# Fitting a minibinder to a MaoC-like dehydratase domain

A phenylalanine on one of the target's strands meets the binder in two ways, through backbone hydrogen bonding and through nonpolar packing. The target is the N-terminal of MaoC-like dehydratase domain-containing protein from Pseudomonadota, possibly just one domain of it. The binder has 69 residues and approaches it with a helix, a strand and adjoining loops.

Target sequence: MTRPSEIKPREGEQRGTTYDDYVIGDTLPPLHFSVTPEIMQEYAGVVDGDAAGYEVDGRRAALPSVLQVYFMAVLYSKYPPQQGGVMGSNQFRFFEPIWADESIDIVGTGRIEKKFVKRDKRYVSFSADFKDKNGRMIAQALNVSHFPE

Starting binder: MPKRIIDPEELDKPAEEFPGPEVEINVDPDDPEQVRKAIRLAAQLAAIDLAEYLANGEEVTIILDFEPR

Modelled complex:
Amino acid sequence: MTRPSEIKPREGEQRGTTYDDYVIGDTLPPLHFSVTPEIMQEYAGVVDGDAAGYEVDGRRAALPSVLQVYFMAVLYSKYPPQQGGVMGSNQFRFFEPIWADESIDIVGTGRIEKKFVKRDKRYVSFSADFKDKNGRMIAQALNVSHFPE
Amino acid sequence: MPKRIIDPEELDKPAEEFPGPEVEINVDPDDPEQVRKAIRLAAQLAAIDLAEYLANGEEVTIILDFEPR
């Protein structure tokens, strides 16, 4: 079980990924994790979240933004973080709540989507799907980052 | 509903002022306070919008945009 506090980008600091290392279409190793009430409490403390505003159909939903931590872990499992990389945008599309009062097992599956140059910056985008154990889509994410020269 | 774009001067407004299933938050990445506010707002919007739009089968999309306009 991987906790948000256990996901750290520092392992790649000395040997970061370069733009040329990314392979368009490359599928990333699946990341299996569980989101539990304990993990959600830890995450809420980090982001100063207010759980009072997060009810869905009379039941308390967890902060779905916790998936951002695991989203980056999907990439880093194969492409360690490069120093100097700059996030250009980060998009989440949510389909299902994560409930604050239960544990849910999730599989994140990712893919390198595109590499492109715009305004003299080199961009890489990657995506991930987050599904429960029954294959139900919980969220989809897309990140676009660029590399300074 | 059309996409709601939130600019840096709006980051202190309550999440309830930004209705709609799709929101884009523009953030100056060199201003740590803006980044912190934007992340908090995105988390609040994701939770609120799921409650409002889930029963209607609509997706919820939250975008953080760190590039200059």

All structures and effects on binding here are computed, so they are plausible guesses rather than measurements. Each mutant makes one or more replacements in the running best, initially the starting binder.

## R40K

The binder's helix residue R40 forms a salt bridge with target D48. What happens if lysine takes over?

Computed binding stays about level, and the starting design is kept. K40 packs against D48 and retains the bridge, suggesting that either positive side chain serves.

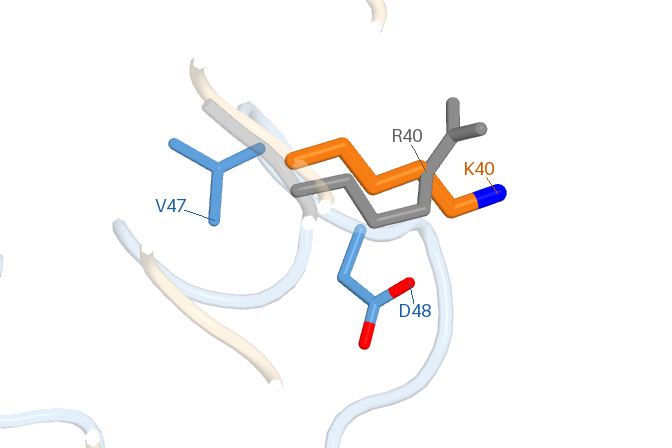
R40K beside target V47 and D48, with the old side chain gray, the new one orange and target residues blue. Dashes in these pictures mark polar contacts in a single prediction; the description keeps to bonds found in a majority of the models.

## D65N

On the binder's strand, D65 only grazes target G88 and S89. Does removing its charge matter?

The replacement is predicted to improve binding and joins the running best. N65 touches the same residues just as lightly, so the contacts do not explain the gain.

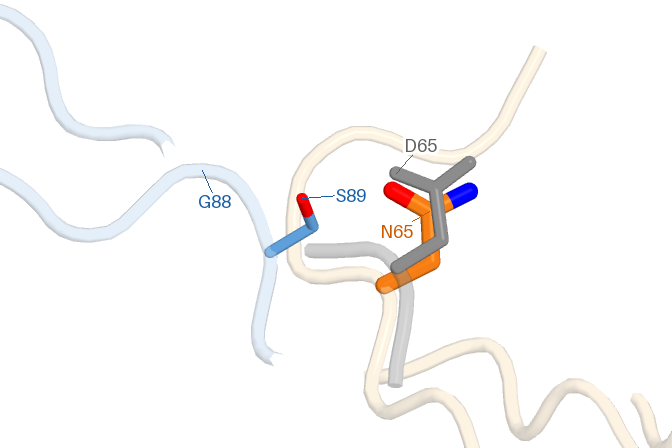
D65N beside target G88 and S89.

## L64S

The binder's strand residue L64 shares a backbone hydrogen bond with target N90. How does serine fare there?

Computed binding goes down sharply, and leucine stays. The model cannot place this mutant reliably. Serine has the same backbone groups, so leucine's nonpolar bulk may be what holds the strand in position.

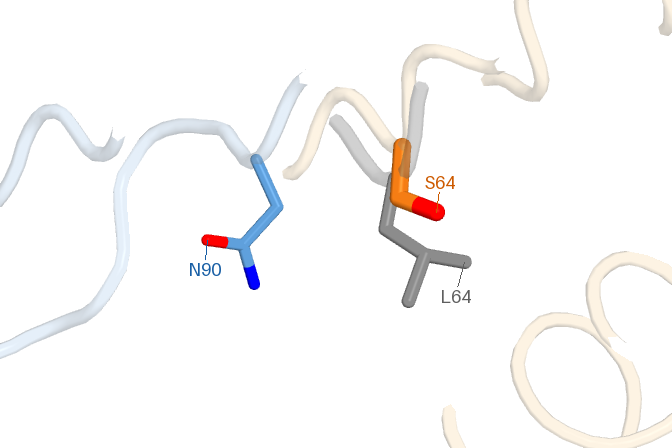
L64S beside target N90.

## I48V/E67T

Binder helix residue I48 rests on target Y54. Binder loop residue E67 packs against target G88 and Y123, hydrogen-bonds to Y123 and forms a salt bridge with K121. What follows from shortening both?

The calculation strongly disfavors the pair, which is dropped. V48 still meets Y54, but T67 only brushes target G88 and H146, and binder L50 leaves target P97. The lost polar contacts are a plausible cause, though this mutant cannot separate the replacements.

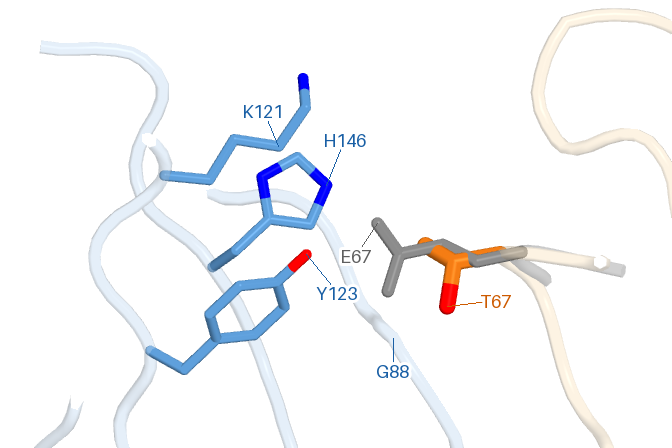
E67T beside target G88, K121, Y123 and H146.

## R69E

The binder's terminal R69 lies near target R119, another positive charge. What does reversing the binder's charge do?

Predicted binding is essentially unchanged, and arginine remains. E69 hardly reaches R119, perhaps because a chain end is too mobile for either charge to count.

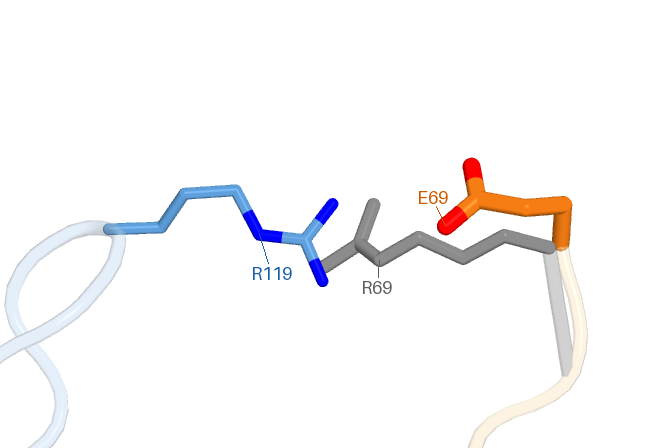
R69E beside target R119.

## E67T

Binder E67 links its loop to target G88, K121 and Y123. What does threonine do here when binder I48 is left alone?

It is predicted to impair binding and is not kept. T67 has no lasting contact with the target, probably lacking glutamate's reach and charge. The loss is smaller than with I48V/E67T, suggesting that I48V added to that setback.

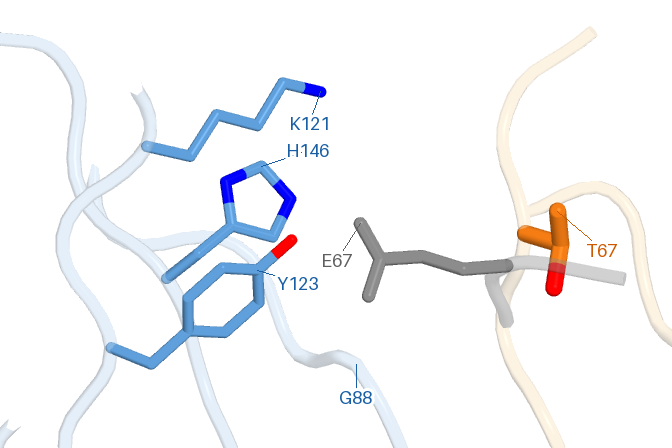
E67T beside target G88, K121, Y123 and H146.

## F66L

Binder loop residue F66 lies against target M87 and G88, with a backbone hydrogen bond to G88. Can leucine stand in for the ring?

By the model, this mutant is far less likely to bind, so F66 stays. No dependable bound arrangement emerges. Being nonpolar seems insufficient, and a flat ring may fit better over glycine, which has no side chain to cover its backbone.

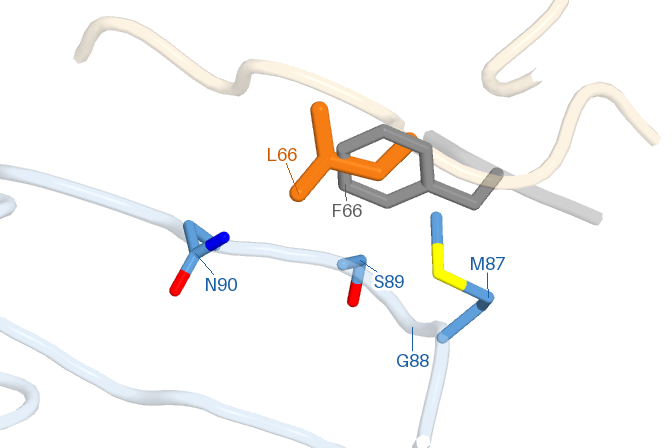
F66L beside target M87, G88, S89 and N90.

## T61F/F66W

Binder strand residue T61 contacts target Q91 and R93, while binder F66 covers target M87 and G88. How do larger, aromatic side chains fare at both positions?

Computed binding falls steeply, and neither is retained. The mutant's placement is too uncertain for contacts to be read. Either ring might crowd the paired strands.

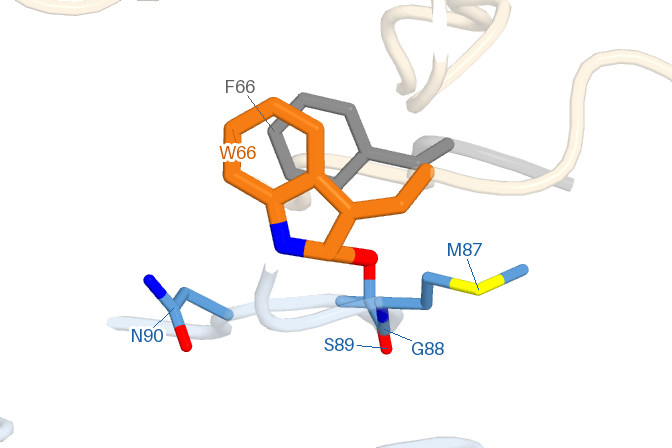
F66W beside target M87, G88, S89 and N90.

## E67S

Binder E67 touches target G88 and makes polar contacts with K121 and Y123. What if it becomes a small, unbranched serine?

The calculation disfavors it, leaving glutamate in place. S67 makes a backbone hydrogen bond with G88 but loses K121 and Y123. As with threonine, a short hydroxyl side chain apparently cannot do the work of a long acidic one.

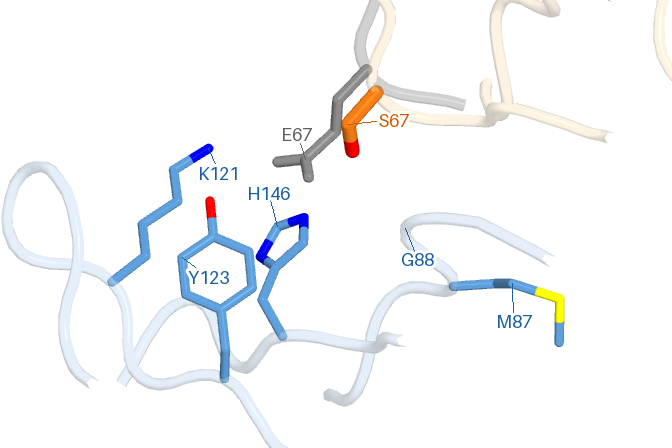
E67S beside target M87, G88, K121, Y123 and H146.

## L50K/T61R

The binder's helix sets L50 against target P64 and P97, and its strand sets T61 against target Q91 and R93. What comes of making both positive?

The pair is predicted to impair binding severely and is discarded. K50 keeps P97 but loses P64. R61 keeps both neighbors and hydrogen-bonds to Q91, yet puts its charge near R93. Poorer nonpolar packing and charge repulsion may both contribute.

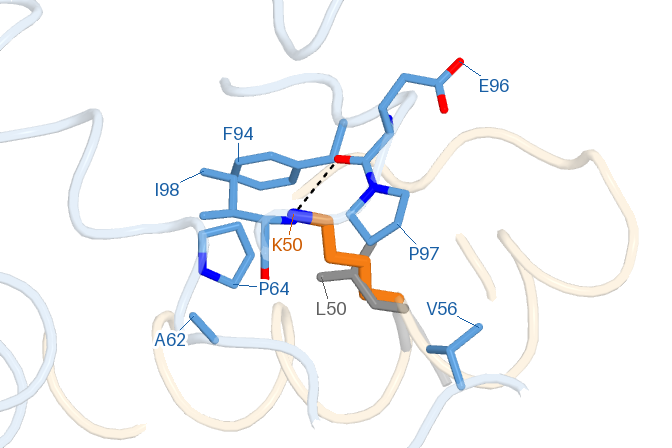
L50K beside target residues including P64, F94, E96 and P97.

## G20N/L54A

Binder loop residue G20 has no regular contact with the target, whereas helix residue L54 leans on target F95, E96 and P97. What happens when the first grows and the second shrinks?

Computed binding goes up greatly, and both replacements enter the running best. N20 still makes no stable contact, and A54 just grazes F95. Binder A46 and L50 gain packing against target F94, while binder E59 takes over from T61 in packing against target R93. Less bulk may let the helix settle, though an effect of N20 on the fold cannot be excluded.

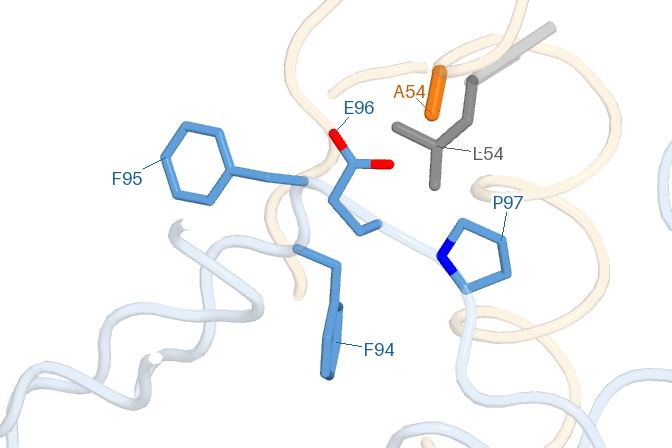
L54A beside target F94, F95, E96 and P97.

## E59A

Binder loop residue E59 packs against target R93 and F95 and forms a salt bridge with R93. How does alanine compare?

The calculation favors it, and it is carried forward. A59 keeps F95 without the bridge. Binder T61 regains R93, while binder V60 loses its packing against target F94. Perhaps the bridge is worth less than the room a small residue leaves.

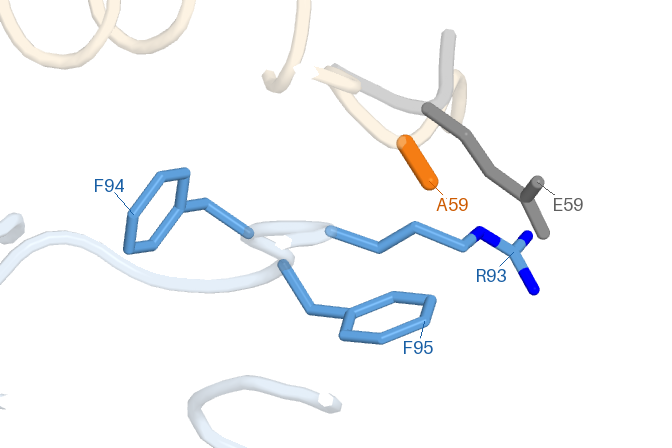
E59A beside target R93, F94 and F95.

## A59L

Binder A59 now rests on target F95. What does a larger nonpolar side chain bring?

Computed binding goes down, so alanine stays. L59 contacts both target R93 and F95, and binder V60 again packs against target F94. Leucine and glutamate both reach R93 and both trail alanine, hinting that bulk is unwelcome here even when it adds contacts.

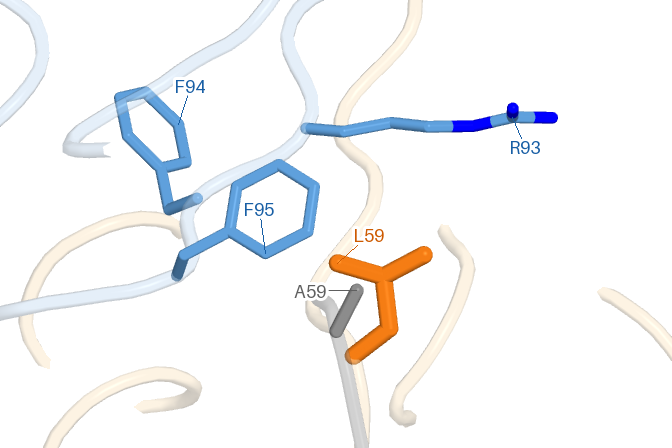
A59L beside target R93, F94 and F95.

## Q44F

In the running best, helix residue Q44 only skims target D48 and Y54. How does phenylalanine suit this spot?

The mutant is less likely to bind, by the model, and is set aside. F44 presses on target D48 and L63, and binder R40 regains its salt bridge with D48. Covering an acidic group with a nonpolar ring may cost more than these contacts return.

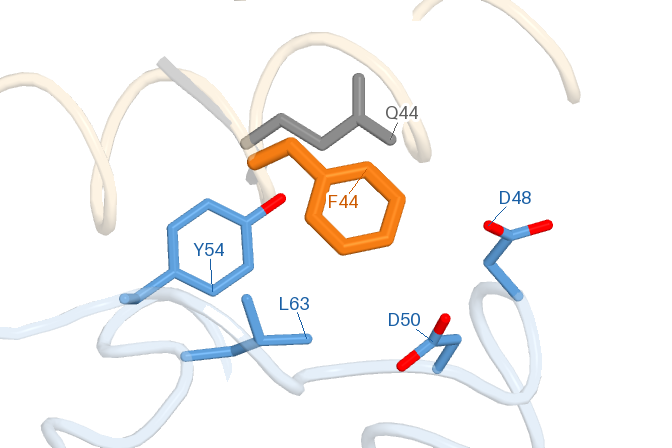
Q44F beside target D48, D50, Y54 and L63.

## F66T/E67T

Binder F66 covers target M87 and G88, and binder E67 now engages target G88, K121, Y123 and H146. What do two threonines make of this loop?

They are heavily disfavored by the calculation, and the running best stands. T66 hydrogen-bonds to the backbone of M87 and G88, and T67 to that of G88. These bonds apparently cannot repay the lost ring packing and glutamate contacts, consistent with the single replacements at both positions.

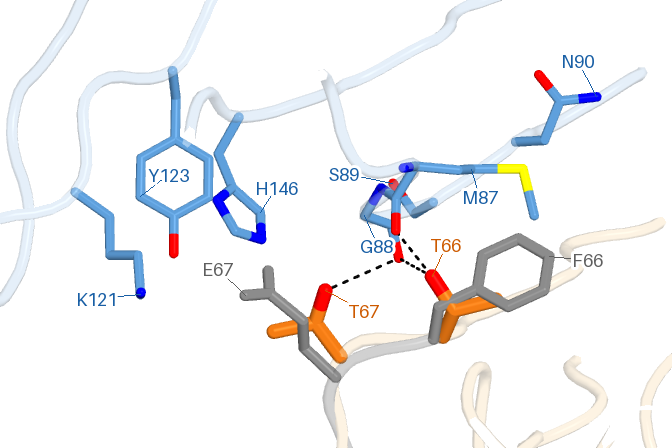
F66T/E67T beside target residues including M87, G88, K121, Y123 and H146.

## L50N/V60R

Binder L50 now nestles among target P64, F94, E96 and P97, while binder strand residue V60 pairs its backbone with F94. What happens when both turn polar?

Computed binding drops a long way, and neither replacement is adopted. N50 keeps only P97. R60 loses the backbone bond and merely brushes target F92, R93 and F94. Both helix packing and strand pairing seem to suffer, though each replacement's share is unknown.

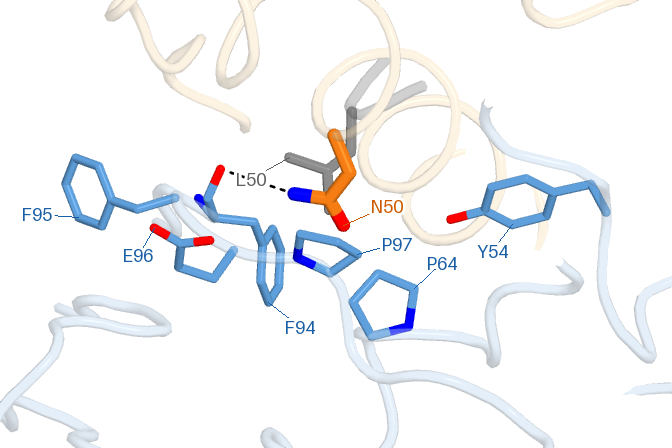
L50N beside target residues including P64, F94, E96 and P97.

## D65N/G20N/L54A/E59A

The overall best design carries these four replacements. By the model, it is far more likely to bind than the starting binder, and its interface is predicted with confidence.

Final binder: MPKRIIDPEELDKPAEEFPNPEVEINVDPDDPEQVRKAIRLAAQLAAIDLAEYAANGEAVTIILNFEPR

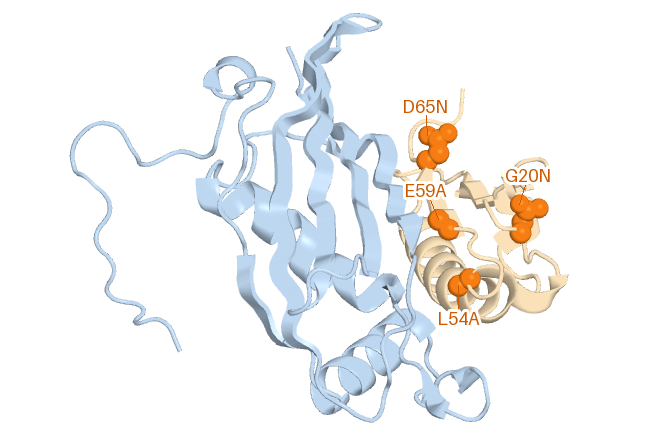
The whole final complex, with the target pale blue, the binder pale orange and side chains that differ from the start as orange spheres.

## What the predictions favor against this target

The predictions favor a binder that extends the target's sheet, pairing the backbones of binder V60, I62, L64 and F66 with target F94, F92, N90 and G88, respectively. Side chains matter along this stretch too. Binder position 64 prefers leucine to serine, 66 prefers phenylalanine for lying over target M87 and G88, and 67 prefers a glutamate that reaches target K121, Y123 and H146.

On the binder's helix, the favored design places nonpolar A46 and L50 against target P64 and F94, and A47 and I48 against target Y54. Elsewhere on the binder, the calculation prefers a small alanine at 59 and a neutral asparagine at 65. Alanine at 54 is supported only together with asparagine at 20. Lysine at 40 and glutamate at 69 make little predicted difference.

The predictions argue against shortening binder residues 64, 66 or 67, enlarging 59, or putting phenylalanine at 44. Polar replacements at 50 and 60 and bulky ones at 61 also look risky, though they appear only in double mutants. Throughout, computed binding seems to depend more on how well a side chain suits its surroundings than on how many contacts it adds.